Designing a nanobody against RuvC

An aspartate, sitting in a loop between a helix and a strand, was the landmark of this site. It belonged to RuvC, the crossover junction endodeoxyribonuclease, from an unclassified member of the Microgenomates group. Every structure and every effect on binding described here was computed, and none was measured.

Target sequence: MIVLGIDPGTANVGVGVVEKNGKGYQLIHHTCITTEPSEATADRLRFIYESLTKIISQYQPKMVILESLFFAINARSAMAVGKAMGAITLASSNLDIPVVEYTPLQIKKYLCGYGRAKKPEIQKKVMELLKLPKIPRPQHAADALAVALTFFENKSKNTAKT

Starting nanobody: QVQLQESGGGLVQAGGSLRLSCAASERISSFKALGWFRQGPGKEREFAAAIFRKTDYEYYADSVKGRFTISRDNDKNTVYLQMNSLKPDDTAVYYCAASNSYYYSPANLAGSFDYWGQGTQVTVSS

Predicted complex (target, then binder):
């Protein structure tokens, strides 16, 4: 089963493609869609949409997994990321692929067992689950892999250890 | 307009099995997702199972995983919930639901479903 995880942003959209085979995971692909702040917003959003359409068409995921907005930070940044999430959602829906969202707290809880986990702990868990010698680069792609793995880890381990 | 009707509820002993059915007034193949929710006595409505049209991916609540199976039969225009190894805690009104959304939040899956049945009572005795 293949899923595609997304770390949303405007300048950097992380993408991670993960396959689950039985109890194991495999890194299939990771990348980062980049745009420049000097470009018009509509052109940046179109590029994100077109790039994701190509990636989704290439890897044929069963689900697109999206990190939802966290409103505790900055309203202006949240609005900009919200526009990018719209383009991402549209790319998936035009290809008839469902989108599932997780909050940052849910990602931490499902991967690390508690909601206050820090980024280094999340990255270590990504390495362990994917059996990698080092954290994938760029960091946005590694964060997107964490998002993808959250979908699988919610289902496979937490029922036995509550 | 869109109408969903559950059947197959009833009284069953703990450890028993029951199959719920849901008939739709429209083709079930036209919905993006089909699901089952339940509401126990004095409890809030909770998600049980869903199936997504394009991928046929089955999604289960932890409380029913491994015991319940959602399925669909497009030829009979029917969604099923096979419930095995039933427990007294499975006693609830079970609702069939359908969605035309592509966007789902595990924190509020009910909010992604547009159409709801009237419910069927399942009672599991000890």
């Amino acid at each position: 089963m293949i899923v595609l995880g997304i770390d949303p942003g405007t300048a950097n959209v992380g993408v991670g493609v993960v396959e689950k085979n039985g109890k194991g995971y495999q890194l299939i692909h990771h990348t980062c869609i980049t745009t420049e702040p000097s470009e018009a917003t509509a052109d940046r959003l179109r590029f994100i949409y077109e790039s994701l359409t190509k990636i989704i068409s290439q890897y044929q995921p069963k689900m697109v997994i999206l990190e939802s907005l966290f409103f505790a930070i900055n309203a202006r940044s949240a609005m900009a990321v919200g526009k990018a999430m719209g383009a991402i959602t549209l790319a998936s829906s035009n290809l008839d692929i469902p989108v599932v969202e997780y909050t940052p707290l849910q990602i931490k809880k499902y991967l690390c067992g508690y909601g206050r986990a820090k980024k280094p702990e999340i990255q270590k868990k990504v390495m362990e689950l994917l059996k990698l010698p080092k954290i994938p680069r760029p960091q946005h792609a590694a964060d997107a892999l964490a998002v993808a793995l959250t979908f699988f880890e919610n289902k496979s381990k937490n029922t036995a250890k509550t | 307009q869109v109408q969903l009707q559950e059947s197959g509820g009833g009284l069953v002993q703990a450890g028993g099995s029951l199959r719920l059915s849901c008939a739709a007034s429209e083709r079930i193949s036209s919905f993006k997702a089909l699901g089952w929710f339940r509401q126990g006595p004095g409890k809030e409505r909770e998600f049980a199972a869903a199936i997504f049209r394009k991928t046929d991916y089955e999604y289960y609540a932890d409380s029913v995983k491994g015991r319940f199976t959602i399925s669909r039969d497009n030829d009979k225009n029917t969604v099923y919930l096979q419930m095995n190894s039933l427990k007294p805690d499975d006693t609830a009104v079970y609702y069939c639901a359908a969605s035309n959304s592509y966007y789902y939040s595990p924190a509020n899956l009910a909010g992604s479903f547009d159409y709801w049945g009237q419910g069927t009572q399942v009672t599991v005795s000890s």

Residues were numbered sequentially along each chain, without an antibody scheme. In the starting model, that aspartate, target D96, formed a salt bridge with binder R53 in CDR2, while CDR3 paired backbone to backbone with the target strand at V99 and E101. Each variant was made from, and compared with, the parent sequence, meaning the best binder up to that point.

1. The CDR3 mutation Y104K underperformed in silico. The tyrosine had rested against target P98 while its backbone hydrogen-bonded to target V99 and E101. The variant could not be placed reliably, so it was only an inference that a flexible, charged chain substituted poorly for the ring.

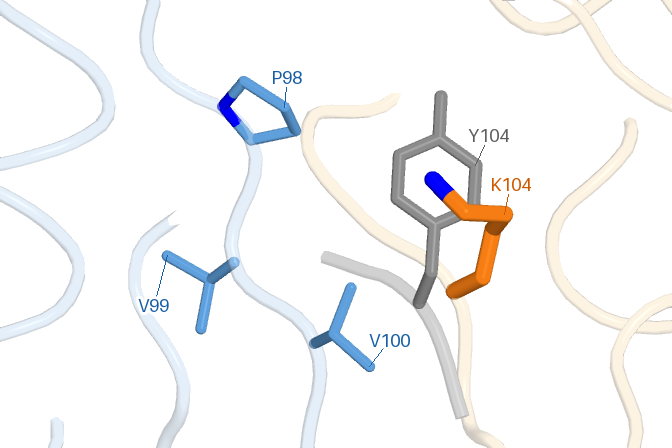
Y104K laid onto the earlier pose, with the old side chain gray, the new one orange and target P98, V99 and V100 blue. The close-ups each come from a single predicted structure, whose polar contacts are dashed; the description keeps to bonds found in a majority of the models.

2. Y57F in CDR2, together with Y102H in CDR3, left predicted binding about the same. Binder Y57 had touched target M1 and F151, and binder Y102 had hydrogen-bonded to target D96. Both replacements kept a ring, but no dependable structure showed what those rings did.

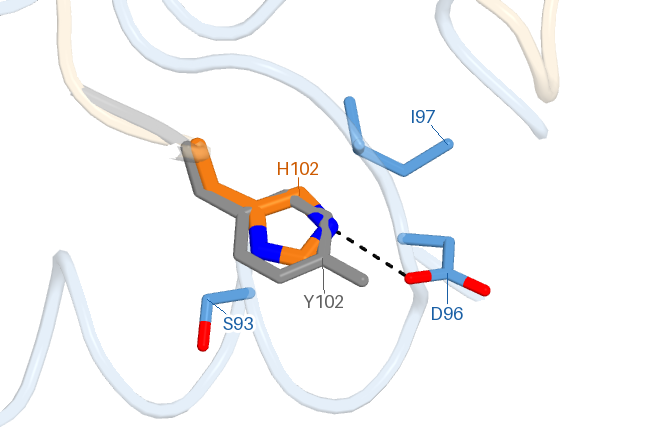
Y102H beside target S93, D96 and I97.

3. Y103R, in CDR3, was predicted to diminish binding. The tyrosine had lain against target T89, V99 and E101, hydrogen-bonding to the glutamate. Arginine offered a complementary charge but perhaps fitted that surface less well; its position remained uncertain.

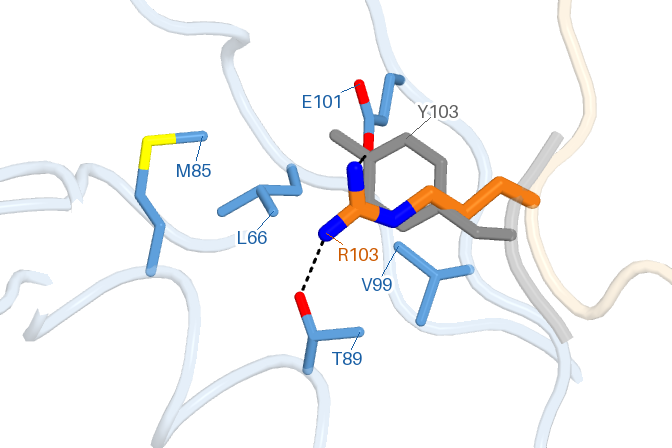
Y103R among target L66, M85, T89, V99 and E101.

4. With Y104N, predicted binding was weaker. The model again settled on no trustworthy arrangement. Since asparagine and lysine could both, in principle, keep the backbone bonds, the likelier loss was the ring's contact with target P98.

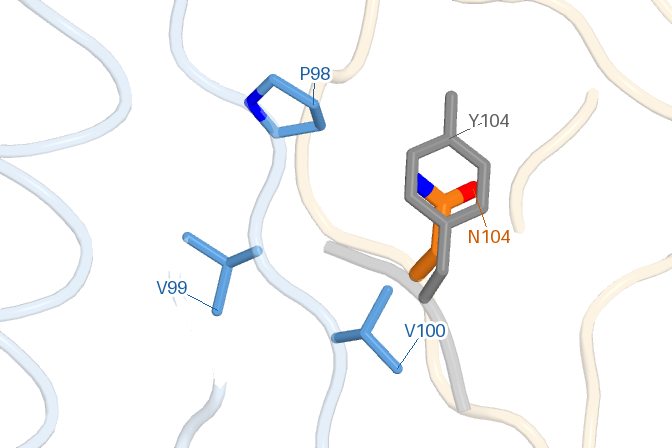
Y104N near target P98, V99 and V100.

5. The CDR3 pair Y102F and Y103L performed on a par with the parent sequence in silico. These mutations removed the hydroxyls available to target D96 and E101 but retained hydrophobic bulk. That hinted that the hydroxyls were dispensable, although the new contacts were unresolved and opposing effects could have cancelled.

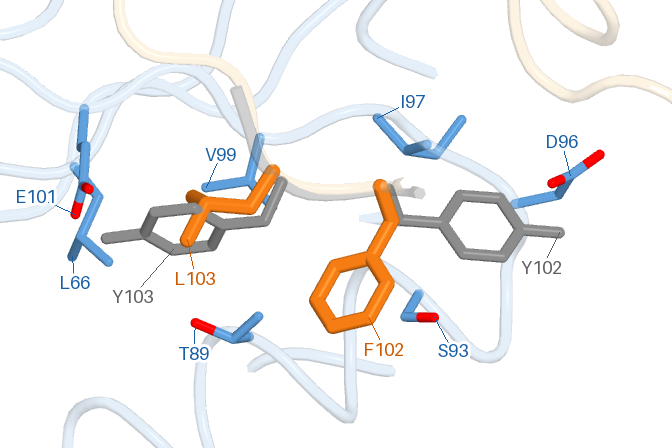
Y102F and Y103L with target T89, S93, D96, V99 and E101.

6. S105D with A107K, both in CDR3, was inferior by the score. The serine had sat against target E101, and the alanine had only grazed target Q106. Repulsion between the new aspartate and that glutamate was plausible, but the geometry was uncertain and neither mutation was tested alone.

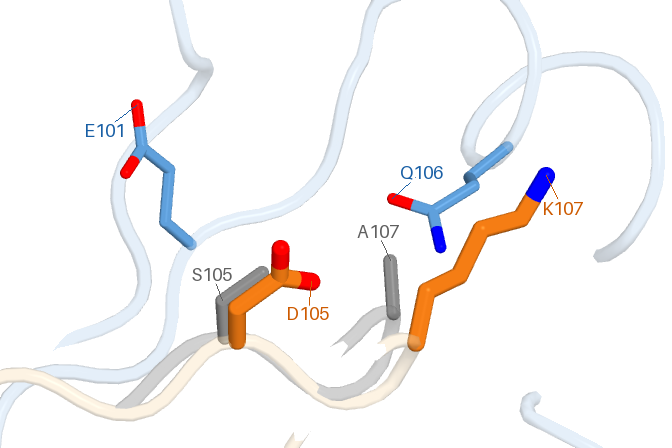
S105D and A107K near target E101 and Q106.

7. A107E made no appreciable difference to predicted binding. The longer side chain turned a glancing contact with target Q106 into a fuller one, apparently to no benefit. The starting nanobody therefore remained the parent sequence.

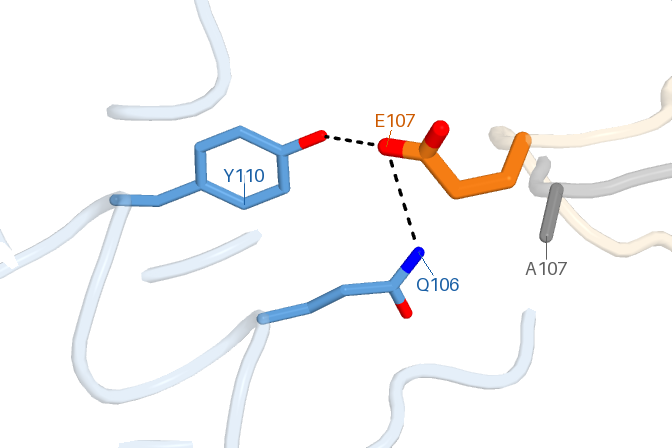
A107E with target Q106 and Y110.

8. Y102S outperformed the parent sequence in silico and was carried forward. Serine gave up the tyrosine's contacts with target D96, hydrogen-bonded to target S93 instead, and kept the backbone bond to target V99. Elsewhere, binder K54 and T55 gained hydrogen bonds to target L95 and K62, respectively, and binder K65 reached target K155. A smaller polar residue may have let the neighbouring loops settle closer.

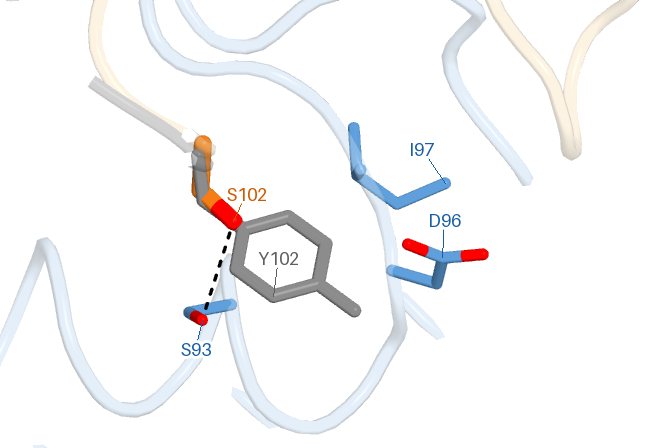
Y102S beside target S93, D96 and I97.

9. P106M, in CDR3, was predicted to boost binding greatly, and it joined the parent sequence. Like proline, methionine lay against target V100 and Y102, but its backbone also hydrogen-bonded to target Q106 and to the backbone of target E101. Proline lacks an amide hydrogen, so replacing it probably let the strand pairing extend. The nanobody also shifted, and binder K32 took over from R53 as the salt-bridge partner of target D96.

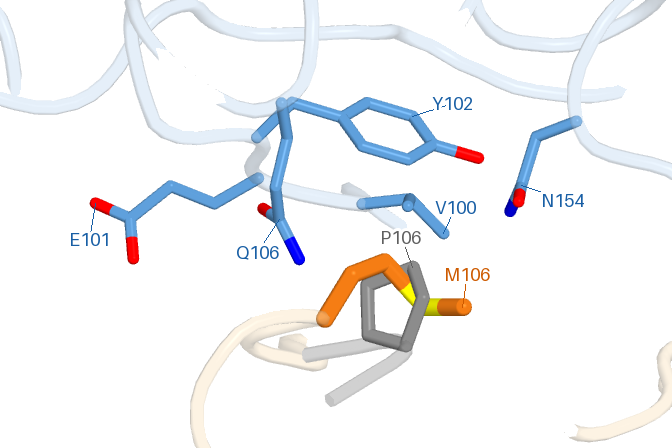
P106M with target V100, E101, Y102, Q106 and N154.

10. The CDR2 mutations F52Y and T55I were predicted to destabilize the complex. The aromatic ring still met target M63, while isoleucine kept the threonine's contact with target M1 and added target K62. These contacts did not explain the decline.

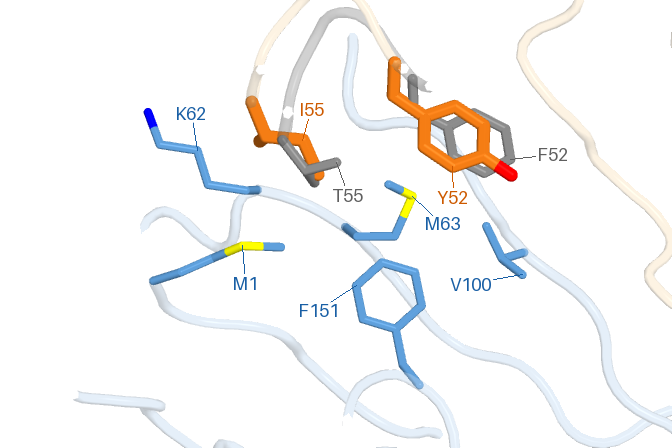
F52Y and T55I among target M1, K62, M63, V100 and F151.

11. S29D, in CDR1, was roughly level by the score and was not kept. Neither serine nor aspartate made lasting contact with the target. Binder K54 lost its hydrogen bond to the backbone of target D96, at no evident cost.

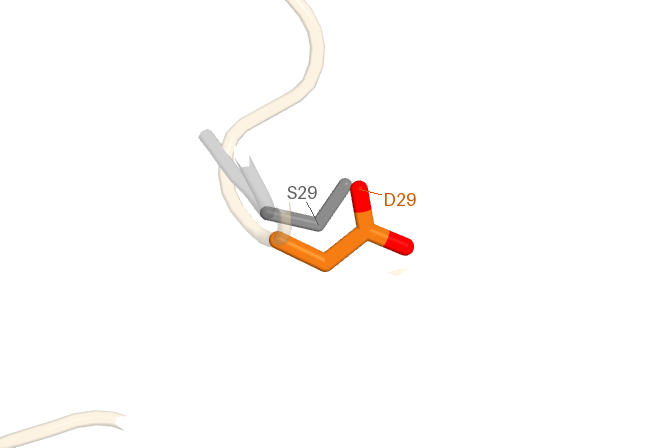
S29D, with no target residue close enough to be drawn.

12. For K54G in CDR2 combined with S102N in CDR3, predicted binding was stronger, and both were retained. Glycine gave up the lysine's hold on target P98 and the D96 backbone, while asparagine picked up contact with P98 and a hydrogen bond to D96. As the nanobody moved, its R53 regained the salt bridge to target D96, its F52 returned to target P98, and its T55 bonded to the backbone of target K62, although its D62 lost a salt bridge to target K109. Glycine may have made room for asparagine, but their contributions could not be separated.

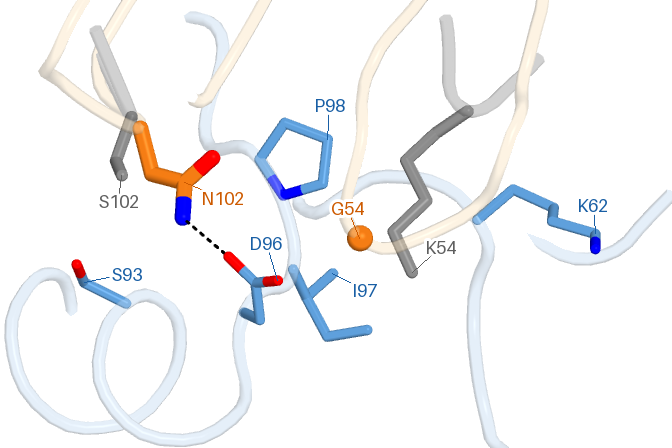
K54G and S102N with target K62, S93, D96, I97 and P98.

13. Y57V, in CDR2, proved inferior by the score. Valine still touched target M1, K62 and M63 but no longer reached target F151. Binder Y104 also slipped off target P98, while binder Y59 gained a hydrogen bond to target N154. Ring-to-ring contact probably mattered here, consistent with the earlier tolerance of phenylalanine in a paired mutation.

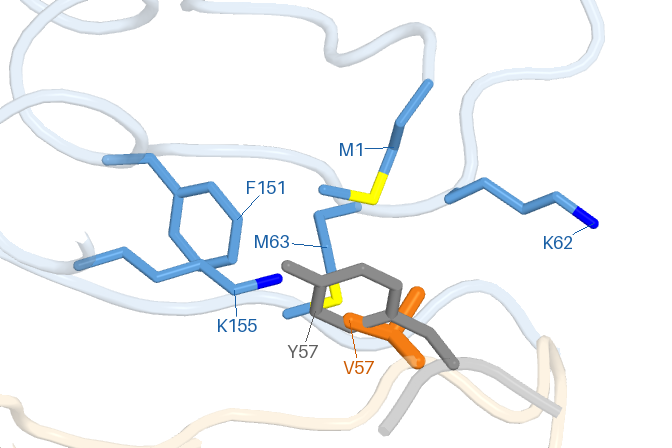
Y57V among target M1, K62, M63, F151 and K155.

14. L109N, in CDR3, was predicted to diminish binding sharply. Leucine had leaned on target T162, whereas asparagine found no stable partner. The nanobody moved, separating its F52 from target P98 and its T55 from target K62, despite new contacts elsewhere. The hydrophobic leucine may have helped hold the whole interface in position.

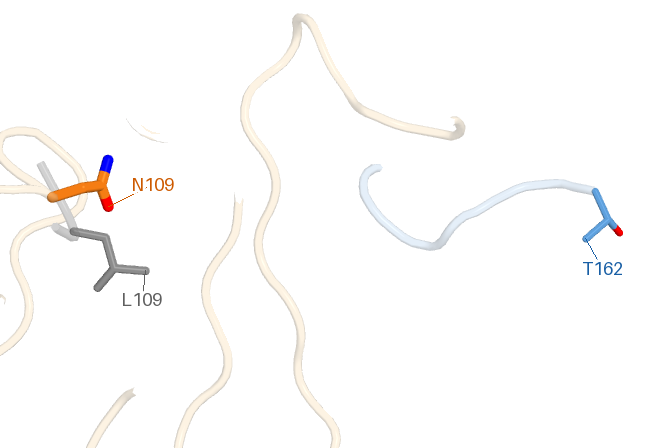
L109N beside target T162.

15. T55I with Y103R underperformed in silico by a wide margin. Isoleucine traded hydrogen bonds with target K62 for broader packing that included target M1, M63 and F151. Arginine formed a salt bridge with target E101 but left target T89 and V99, and the shifted nanobody lost the bridge from its R53 to target D96. Each mutation had already appeared in a poorer variant, so both may have contributed.

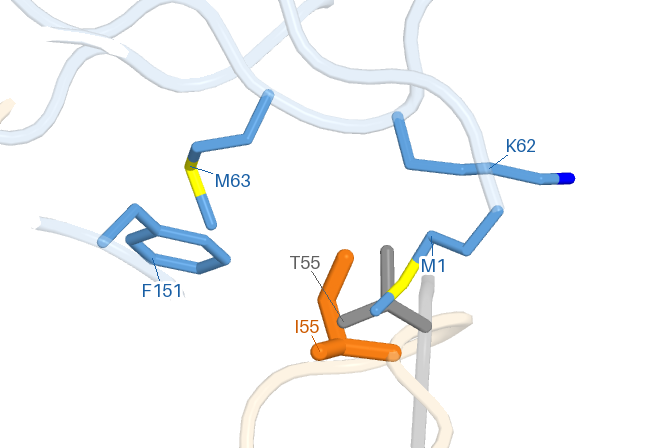
T55I with target M1, K62, M63 and F151, the old binder laid onto the new pose.

The best design was variant 12, which differed from the start by K54G, Y102N and P106M. Its modelled interface was confident, and its predicted binding was far stronger than that of the starting nanobody.

Final sequence: QVQLQESGGGLVQAGGSLRLSCAASERISSFKALGWFRQGPGKEREFAAAIFRGTDYEYYADSVKGRFTISRDNDKNTVYLQMNSLKPDDTAVYYCAASNSNYYSMANLAGSFDYWGQGTQVTVSS

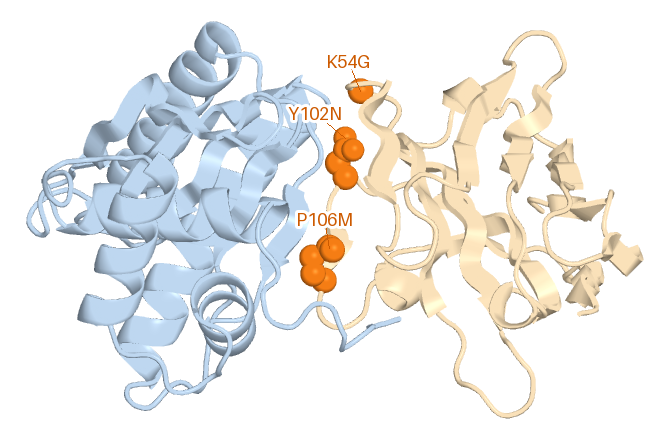
The whole final complex, with the target pale blue, the binder pale orange and the changed side chains as orange spheres.

So what did this target want? The predictions favored a CDR3 backbone paired with target V99 and E101, helped by a residue at binder position 106 that could donate a backbone hydrogen bond, as methionine could. Around it, they favored a small polar side chain at binder position 102, bulky uncharged ones such as tyrosine at 103 and 104, and leucine at 109. They also favored binder K32, R53 and N102 around target D96, binder T55 hydrogen-bonded to target K62, and rings at binder positions 52 and 57 against target M63, P98 and F151. The changes to avoid in the binder were lysine or asparagine at 104, arginine at 103, valine at 57 and asparagine at 109, along with the pairs S105D with A107K and F52Y with T55I.